# Reviewing a nanobody against a MaoC-like dehydratase domain

The target is an Azospirillum protein annotated as containing an N-terminal MaoC-like dehydratase domain, and the sequence here may cover only part of it.

Target sequence: MHLFDTLREGAAFGAQELHLSDALMERWTSLYPDDPPDGRMPAGMIAVASMRAYSSLVVPRPPGNIHGSQRYEMLRRPVVGERLTTRIACAGKELKRDRRWVHFDTETVGEDGTPCFRGRMTILWAA

The site is mostly helical. Hydrophobic target residues, including L24, W28, L31 and V48, lie among the arginines R27, R52 and R61.

Starting nanobody: DVQLVESGGGLVQPGGSLRLSCAASESISNIFFLAWYRQGPGEQRELVAVIITEDIIRYADSVKGRFTISRDNAKNMVYLLMSNLRPEDTAVYYCNRARPGPWGQGTQVTVSS

Predicted structure:
């Protein structure tokens, strides 16, 4: 269980892969028709891929965590067909007015290892 | 291809509750979309709910506030908790990767008044 007291800056939680296949793009478009790929990773999918890495890799978590904020830096927008790898690490934690805030950094890279985008998540930690 | 097997259907009175289960034959950790569909008598199969993560979920308007989809990647399970059931919810329910097939046998839910 990843508790506030045991989380440490620099802790790594592994990597998750995502293939930007034509089938995935088709399903994304059917669900989010206002966010088409246009040959590139859909804008909304950038945030979703980062959240998916958090949800899958930072486990187990206490119930009741609340997402506070998320920011992304684009370096290169991925293209359809690419295989991406997202890594996530704890970037720090803060105790403010009895609220437990945890920060995570994500980095998503292409097959060549070149960074595509980076993210920072801030989450209110329940325990 | 991952085999998805539905269960938990049954006969229930209007206003009742039921939890459907979907057991996967392999790991679902790398499956991006997981979904429940349903097909009522004489109707086309329709999307009920889609889940990517515990925080990224879509529901059909007809079930919002009454149904809850969840996924447990560690147990390779997808669930649909149905509350305040209505006769219109009577259908065969299918679990799928949010794609047009292949479909399992489904699980029958009958809401009888």
């Amino acid at each position: 269980m990843h508790l506030f007291d045991t989380l440490r800056e620099g802790a790594a939680f592994g990597a998750q892969e995502l293939h930007l296949s034509d089938a995935l793009m088709e399903r994304w478009t059917s669900l989010y028709p206002d966010d088409p790929p246009d040959g590139r990773m859909p804008a909304g999918m950038i945030a979703v891929a980062s959240m998916r890495a958090y949800s899958s890799l930072v486990v187990p978590r206490p119930p009741g965590n609340i997402h506070g904020s998320q920011r992304y830096e684009m370096l290169r927008r991925p293209v359809v067909g690419e295989r991406l790898t997202t890594r996530i690490a704890c970037a720090g934690k803060e105790l403010k007015r009895d609220r437990r805030w945890v920060h995570f950094d994500t980095e998503t890279v292409g097959e060549d290892g070149t960074p595509c985008f980076r993210g920072r998540m801030t989450i209110l930690w329940a325990a | 291809d991952v085999q998805l097997v539905e269960s938990g259907g049954g006969l229930v009175q209007p206003g009742g509750s039921l939890r459907l289960s979907c057991a996967a034959s392999e790991s679902i950790s790398n499956i991006f979309f997981l979904a429940w569909y349903r097909q009522g008598p004489g109707e086309q199969r329709e999307l009920v709910a889609v889940i990517i993560t515990e925080d990224i979920i879509r529901y059909a308007d007809s079930v919002k506030g009454r149904f809850t989809i969840s996924r447990d990647n560690a147990k390779n399970m997808v669930y649909l908790l149905m509350s305040n059931l209505r006769p219109e919810d009577t259908a065969v329910y299918y679990c799928n990767r949010a794609r047009p097939g292949p479909w399992g046998q489904g699980t029958q839910v009958t809401v009888s008044s």

Residues are numbered sequentially along each chain, not by an antibody scheme. All structures and outcomes here come from computational prediction, and none from a binding experiment. Each mutant is built on the template, the best design so far, and replaces it only if predicted to bind more tightly.

## F33→Y and A98→G

Binder F33 in CDR1 rests against target L24, R27, W28 and L31, while binder A98 in CDR3 grazes target R27. With tyrosine and glycine in their places, the mutant is predicted to bind much more weakly. No reliable pose emerges. A buried hydroxyl or a looser CDR3 could be responsible.

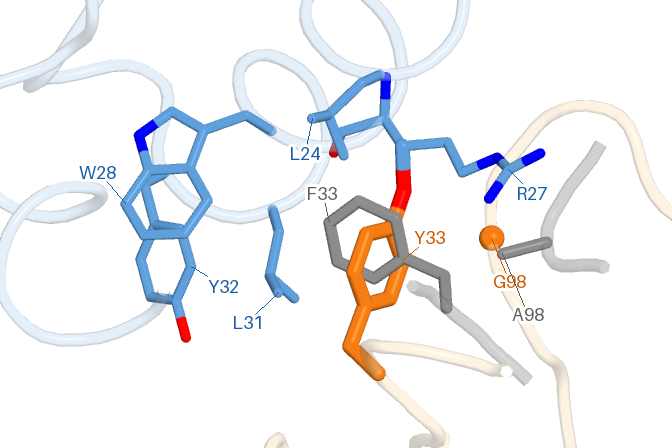
F33→Y and A98→G near target L24, R27, W28 and L31, with old side chains gray, new ones orange and target residues blue. Throughout, dashed lines are the polar contacts of just the one model drawn; the description keeps to bonds found in a majority of the models.

## S29→A and R97→Q

In CDR1, binder S29 brushes target Q16, R52 and S56, and in CDR3, R97 just reaches target R27. The pair of changes is predicted to bind more tightly and becomes the template. Binder A29 makes a backbone hydrogen bond to target Q16, and binder Q97 makes one to target R27. Removing a positive charge near that arginine may also help.

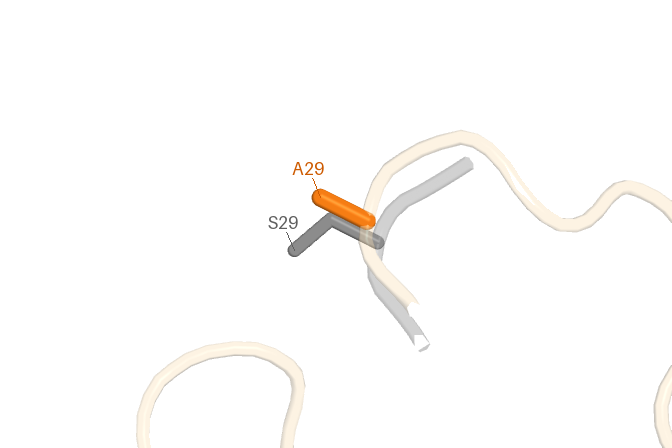
S29→A, with no target residue near enough to be drawn.

## Q97→R

This change restores arginine in place of binder Q97, which has the backbone hydrogen bond to target R27. Predicted binding is weaker. The arginine again makes only glancing contact, so glutamine appears to contribute in its own right and stays. The value of binder A29 remains unsettled.

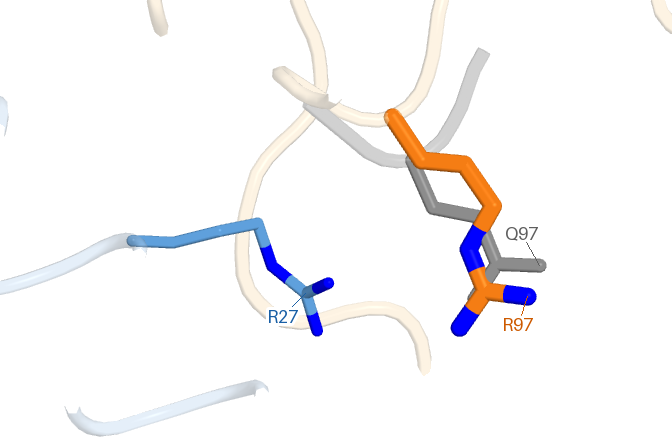
Q97→R beside target R27.

## N30→L and R58→F

Binder N30 in CDR1 has a backbone hydrogen bond to target R52, and binder R58 in CDR2 bonds to the backbone of target L31. Made hydrophobic at both positions, the nanobody is predicted to bind far more weakly and cannot be placed with confidence. Phenylalanine cannot supply arginine's hydrogen bond, though either change may contribute.

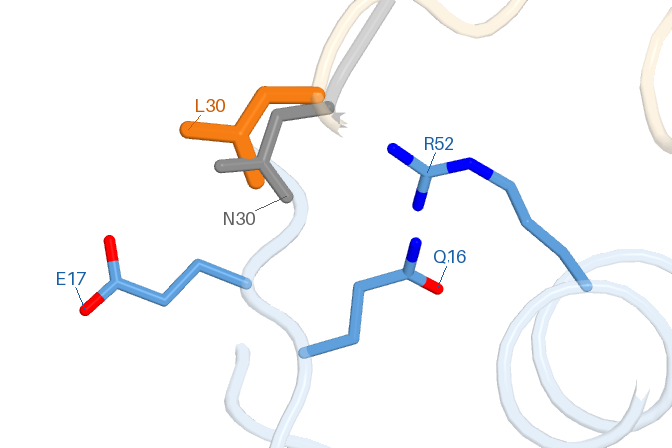
N30→L laid onto the template's pose, near target Q16, E17 and R52.

## D55→S and Q97→R

Binder D55 in CDR2 hydrogen-bonds to target H67, and binder Q97 has its backbone bond to target R27. This mutant is predicted to bind much more weakly. The serine only skims target M51, and the arginine scarcely meets target R27. Because the loss exceeds that from Q97→R alone, the aspartate probably matters too.

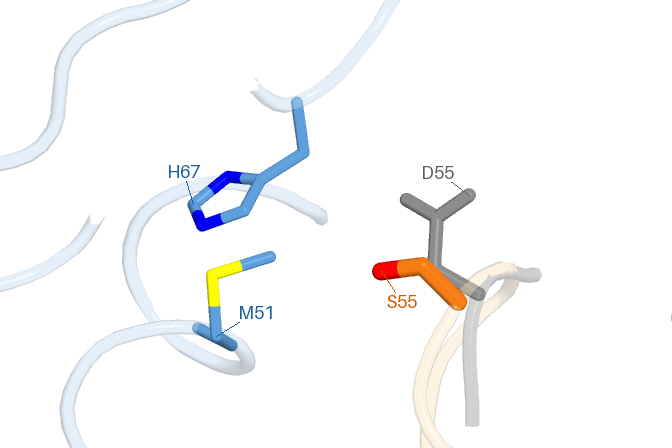
D55→S with target M51 and H67.

## F32→I

Binder F32 in CDR1 spreads across target L18, L24, W28, V48 and R52. With isoleucine there, the design is predicted to bind more tightly, and the change is carried forward.

The isoleucine touches target L24 and R52, and the backbone bonds from binder N30 and Q97 disappear. In exchange, binder framework residue L47 and CDR3 residue A98 meet target L31, and binder D55 meets target M51. The smaller side chain may let the rest of the nanobody settle closer, so a residue with many contacts is not necessarily the best fit.

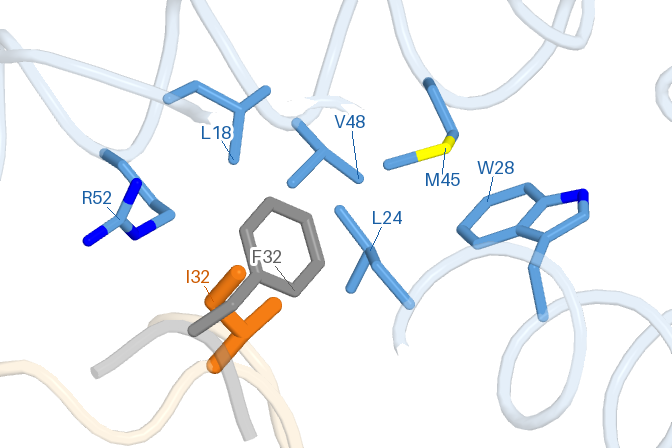
F32→I among target L18, L24, W28, M45, V48 and R52.

## V50→G and D55→S

In CDR2, binder V50 leans on target L31, and binder D55 now lies against target M51 and H67. Shortening both gives much weaker predicted binding. Glycine holds no steady contact, and serine hardly reaches the aspartate's partners. Lost packing at either position could explain the result.

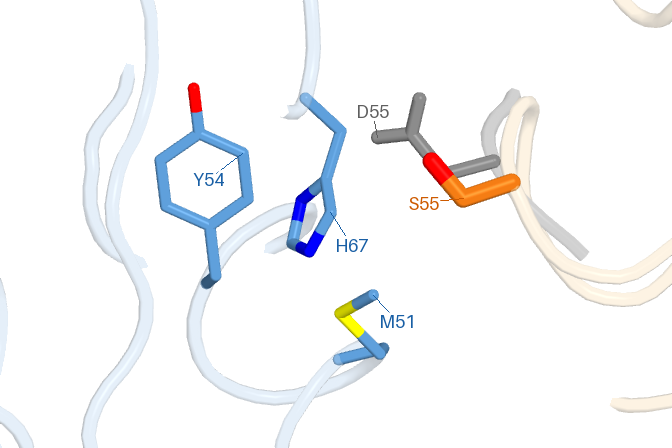
D55→S near target M51, Y54 and H67.

## I56→L and R99→E

Binder I56 in CDR2 contacts target V48 and M51, while binder R99 in CDR3 presses against the like-charged target R27. The mutant is predicted to bind more tightly, and both changes join the template. Leucine keeps the same partners, glutamate forms a salt bridge with target R27, and binder A98 gains contact with that arginine. Turning repulsion into attraction is a plausible reason, but the leucine's share cannot be separated.

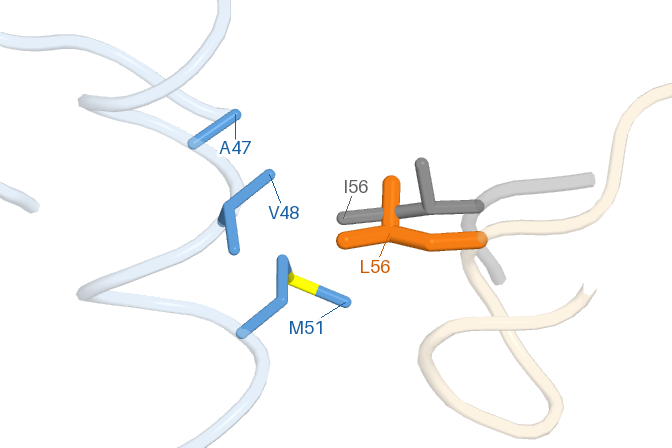
I56→L beside target A47, V48 and M51.

## D55→Q and R58→I

Binder D55 sits against target M51 and H67, while binder R58 bonds to the target L31 backbone and rests on target Y32. Predicted binding weakens sharply. Both new side chains keep their packing, but the backbone bond goes. Also lost are the contacts of binder L47 with target L31 and binder A98 with target R27, and a hydrogen bond from binder E54 to target S55. The disturbance seems to spread across the interface.

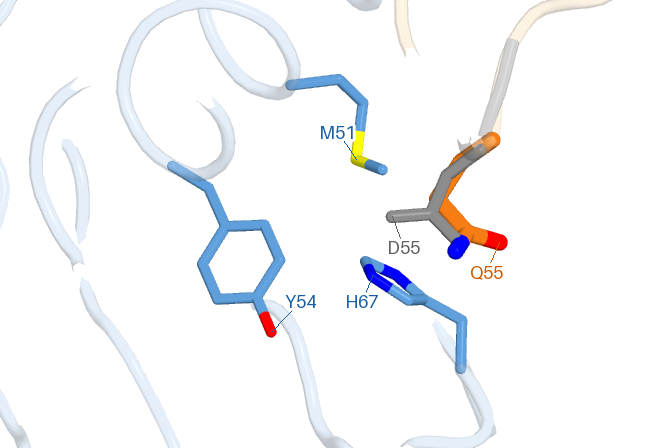
D55→Q with target M51, Y54 and H67.

## F33→L and T53→W

Binder F33 covers the patch around target W28, and binder T53 in CDR2 touches target R52 and S55. The double mutant is predicted to bind much more weakly, with no dependable pose to inspect. Leucine may underfill the patch, or tryptophan may be too bulky for the threonine's space.

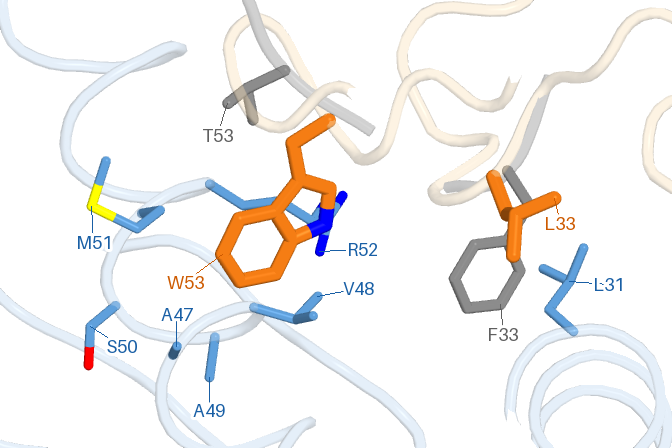
T53→W and F33→L laid onto the template's pose, near target L31, V48, M51 and R52.

## I52→M and E99→D

Binder I52 in CDR2 packs against target V48 and R52, and binder E99 both touches target R27 and pairs with its charge. Together these changes leave the nanobody predicted to bind far more weakly. Methionine retains only target V48, while aspartate keeps the salt bridge without the packing. Preserving charge and hydrophobicity is apparently not enough when shape and reach change.

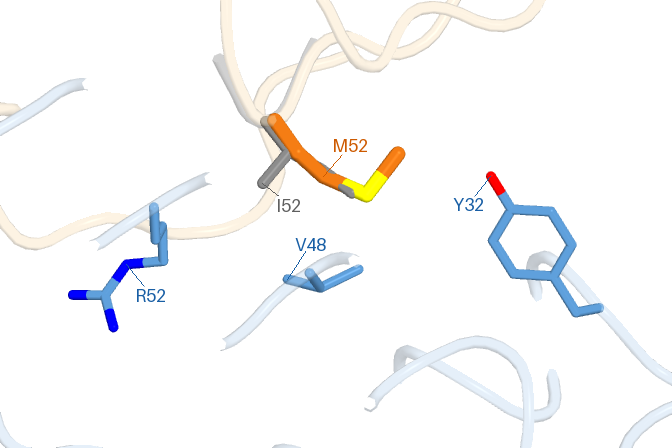
I52→M among target Y32, V48 and R52.

## R58→G

Glycine removes the binder side chain that bonds to the target L31 backbone and lies on target Y32. Predicted binding is much weaker. The position loses steady contact and the pose shifts, parting binder T53 from target R52 and binder E99 from target R27. A side chain here probably helps hold the whole nanobody in register.

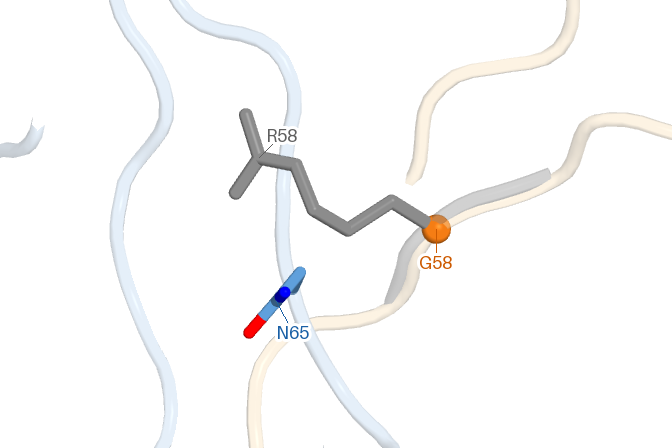
R58→G near target N65, with the old binder laid onto the new pose.

## I52→L and D55→R

Binder I52 meets target V48 and R52, and binder D55 meets target M51 and H67. This mutant is predicted to bind much more weakly. Leucine trades target R52 for W28, and arginine keeps the aspartate's neighbors. Binder T53 loses target S55, and binder A98 loses target R27. Altered branching, or added positive charge facing an arginine-rich site, may be the cause.

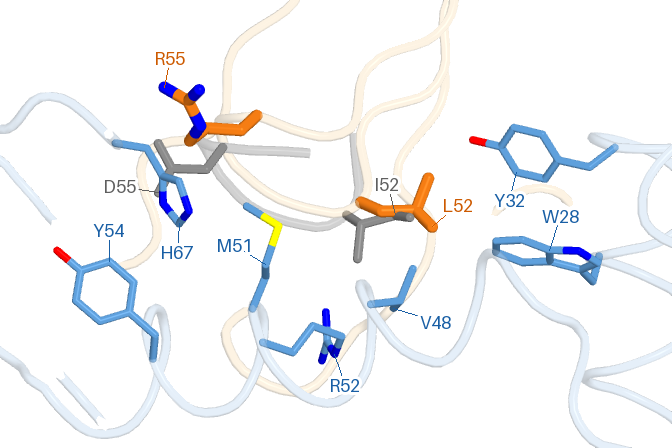
I52→L and D55→R with target W28, V48, M51, R52 and H67.

## N30→I

In the current template, binder N30 only grazes target R52. With isoleucine, the design is predicted to bind more weakly. The new residue has no stable target contact, and so small a difference does not explain the result.

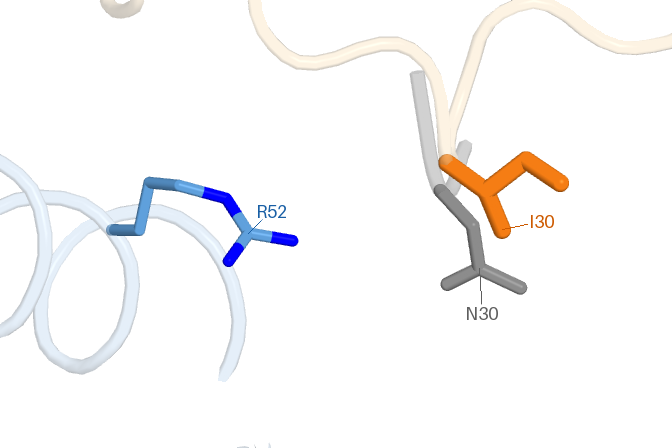
N30→I near target R52.

## E54→N

Binder E54 in CDR2 hydrogen-bonds to target S55 and forms a salt bridge with target R61. The asparagine mutant is predicted to bind far more weakly. Both interactions vanish, as does the contact of binder A98 with target R27. The position likely needs glutamate's charge, its length, or both.

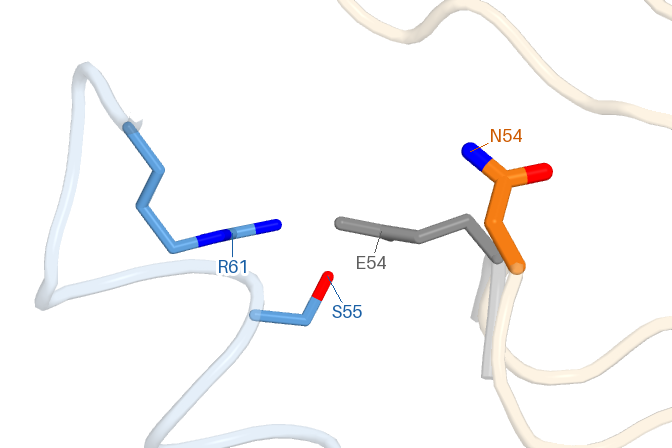
E54→N with target S55 and R61.

## D55→E and L56→R

Binder D55 contacts target M51 and H67, and binder L56 covers target V48 and M51. Much weaker binding is predicted for the pair. Glutamate keeps only target H67, and arginine lies against target G44 instead. Binder I52 gains target Y32, but binder T53 loses its packing and binder E54 its hydrogen bond. A charged residue on a hydrophobic patch may displace CDR2, though the longer acid could contribute.

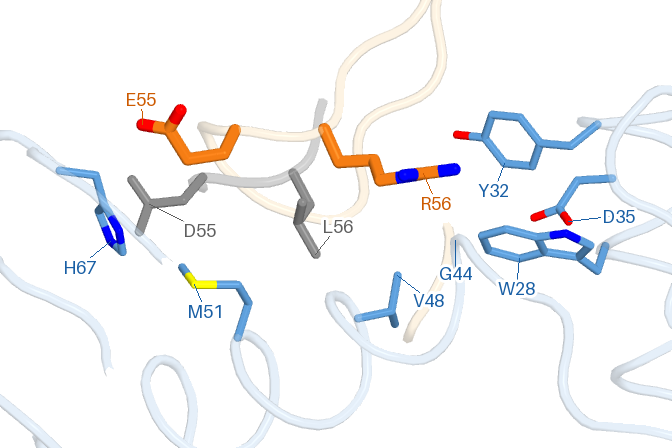
L56→R and D55→E near target Y32, G44, V48, M51 and H67.

## R58→N

Asparagine replaces the binder arginine that bonds to the target L31 backbone and rests on target Y32. Predicted binding is essentially unchanged, and the template keeps arginine. Asparagine both packs against target Y32 and hydrogen-bonds to it, which suggests that one polar contact can stand in for another and that positive charge is dispensable here.

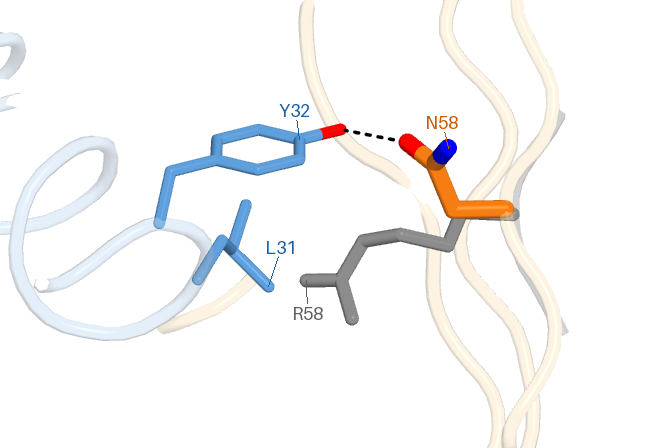
R58→N beside target L31 and Y32.

## The design with S29→A, F32→I, I56→L, R97→Q and R99→E

The best design carries these five changes. It has a confidently modelled interface and is predicted to bind much more tightly than the starting nanobody.

Final sequence: DVQLVESGGGLVQPGGSLRLSCAASESIANIIFLAWYRQGPGEQRELVAVIITEDLIRYADSVKGRFTISRDNAKNMVYLLMSNLRPEDTAVYYCNQAEPGPWGQGTQVTVSS

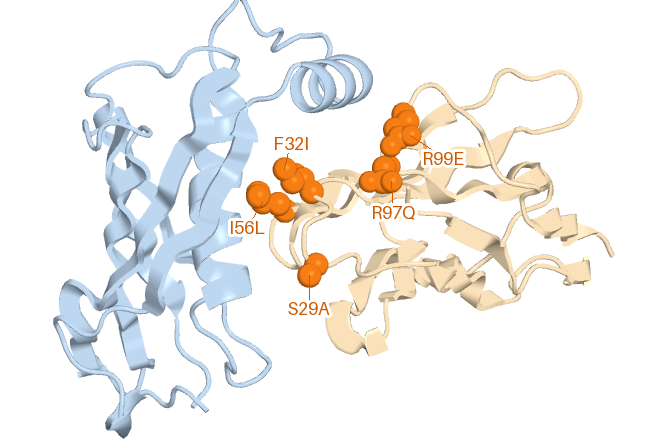
The final complex, with the target pale blue, the binder pale orange and side chains that differ from the start as orange spheres.

## What the predictions favor

The predictions favor a closely fitted hydrophobic center. Binder F33 covers target L24, W28 and L31, with binder L47, V50 and A98 also gathered around that last leucine. Binder I52 and L56 cover target V48, and the small binder T53 fits against target R52 and S55. At binder position 32, isoleucine is preferred to phenylalanine.

Around that center, the favored side chains are acidic or neutral and polar. Binder E54 pairs with target R61, binder E99 pairs with target R27, and binder D55 lies against target M51 and H67. Binder position 97 does better with glutamine than arginine, and position 30 with asparagine than isoleucine. Binder position 58 appears to need a side chain that both packs on target Y32 and makes a hydrogen bond, as arginine and asparagine do.

The predictions argue against positive charge near target R27, removing the acid at binder position 54, and glycine at binder position 58. Binder mutants with a replacement at 33, 52 or 55, glycine at 50 or 98, tryptophan at 53, arginine at 56 or aspartate at 99 also fare poorly. Those changes appear only in pairs, so each warning is provisional.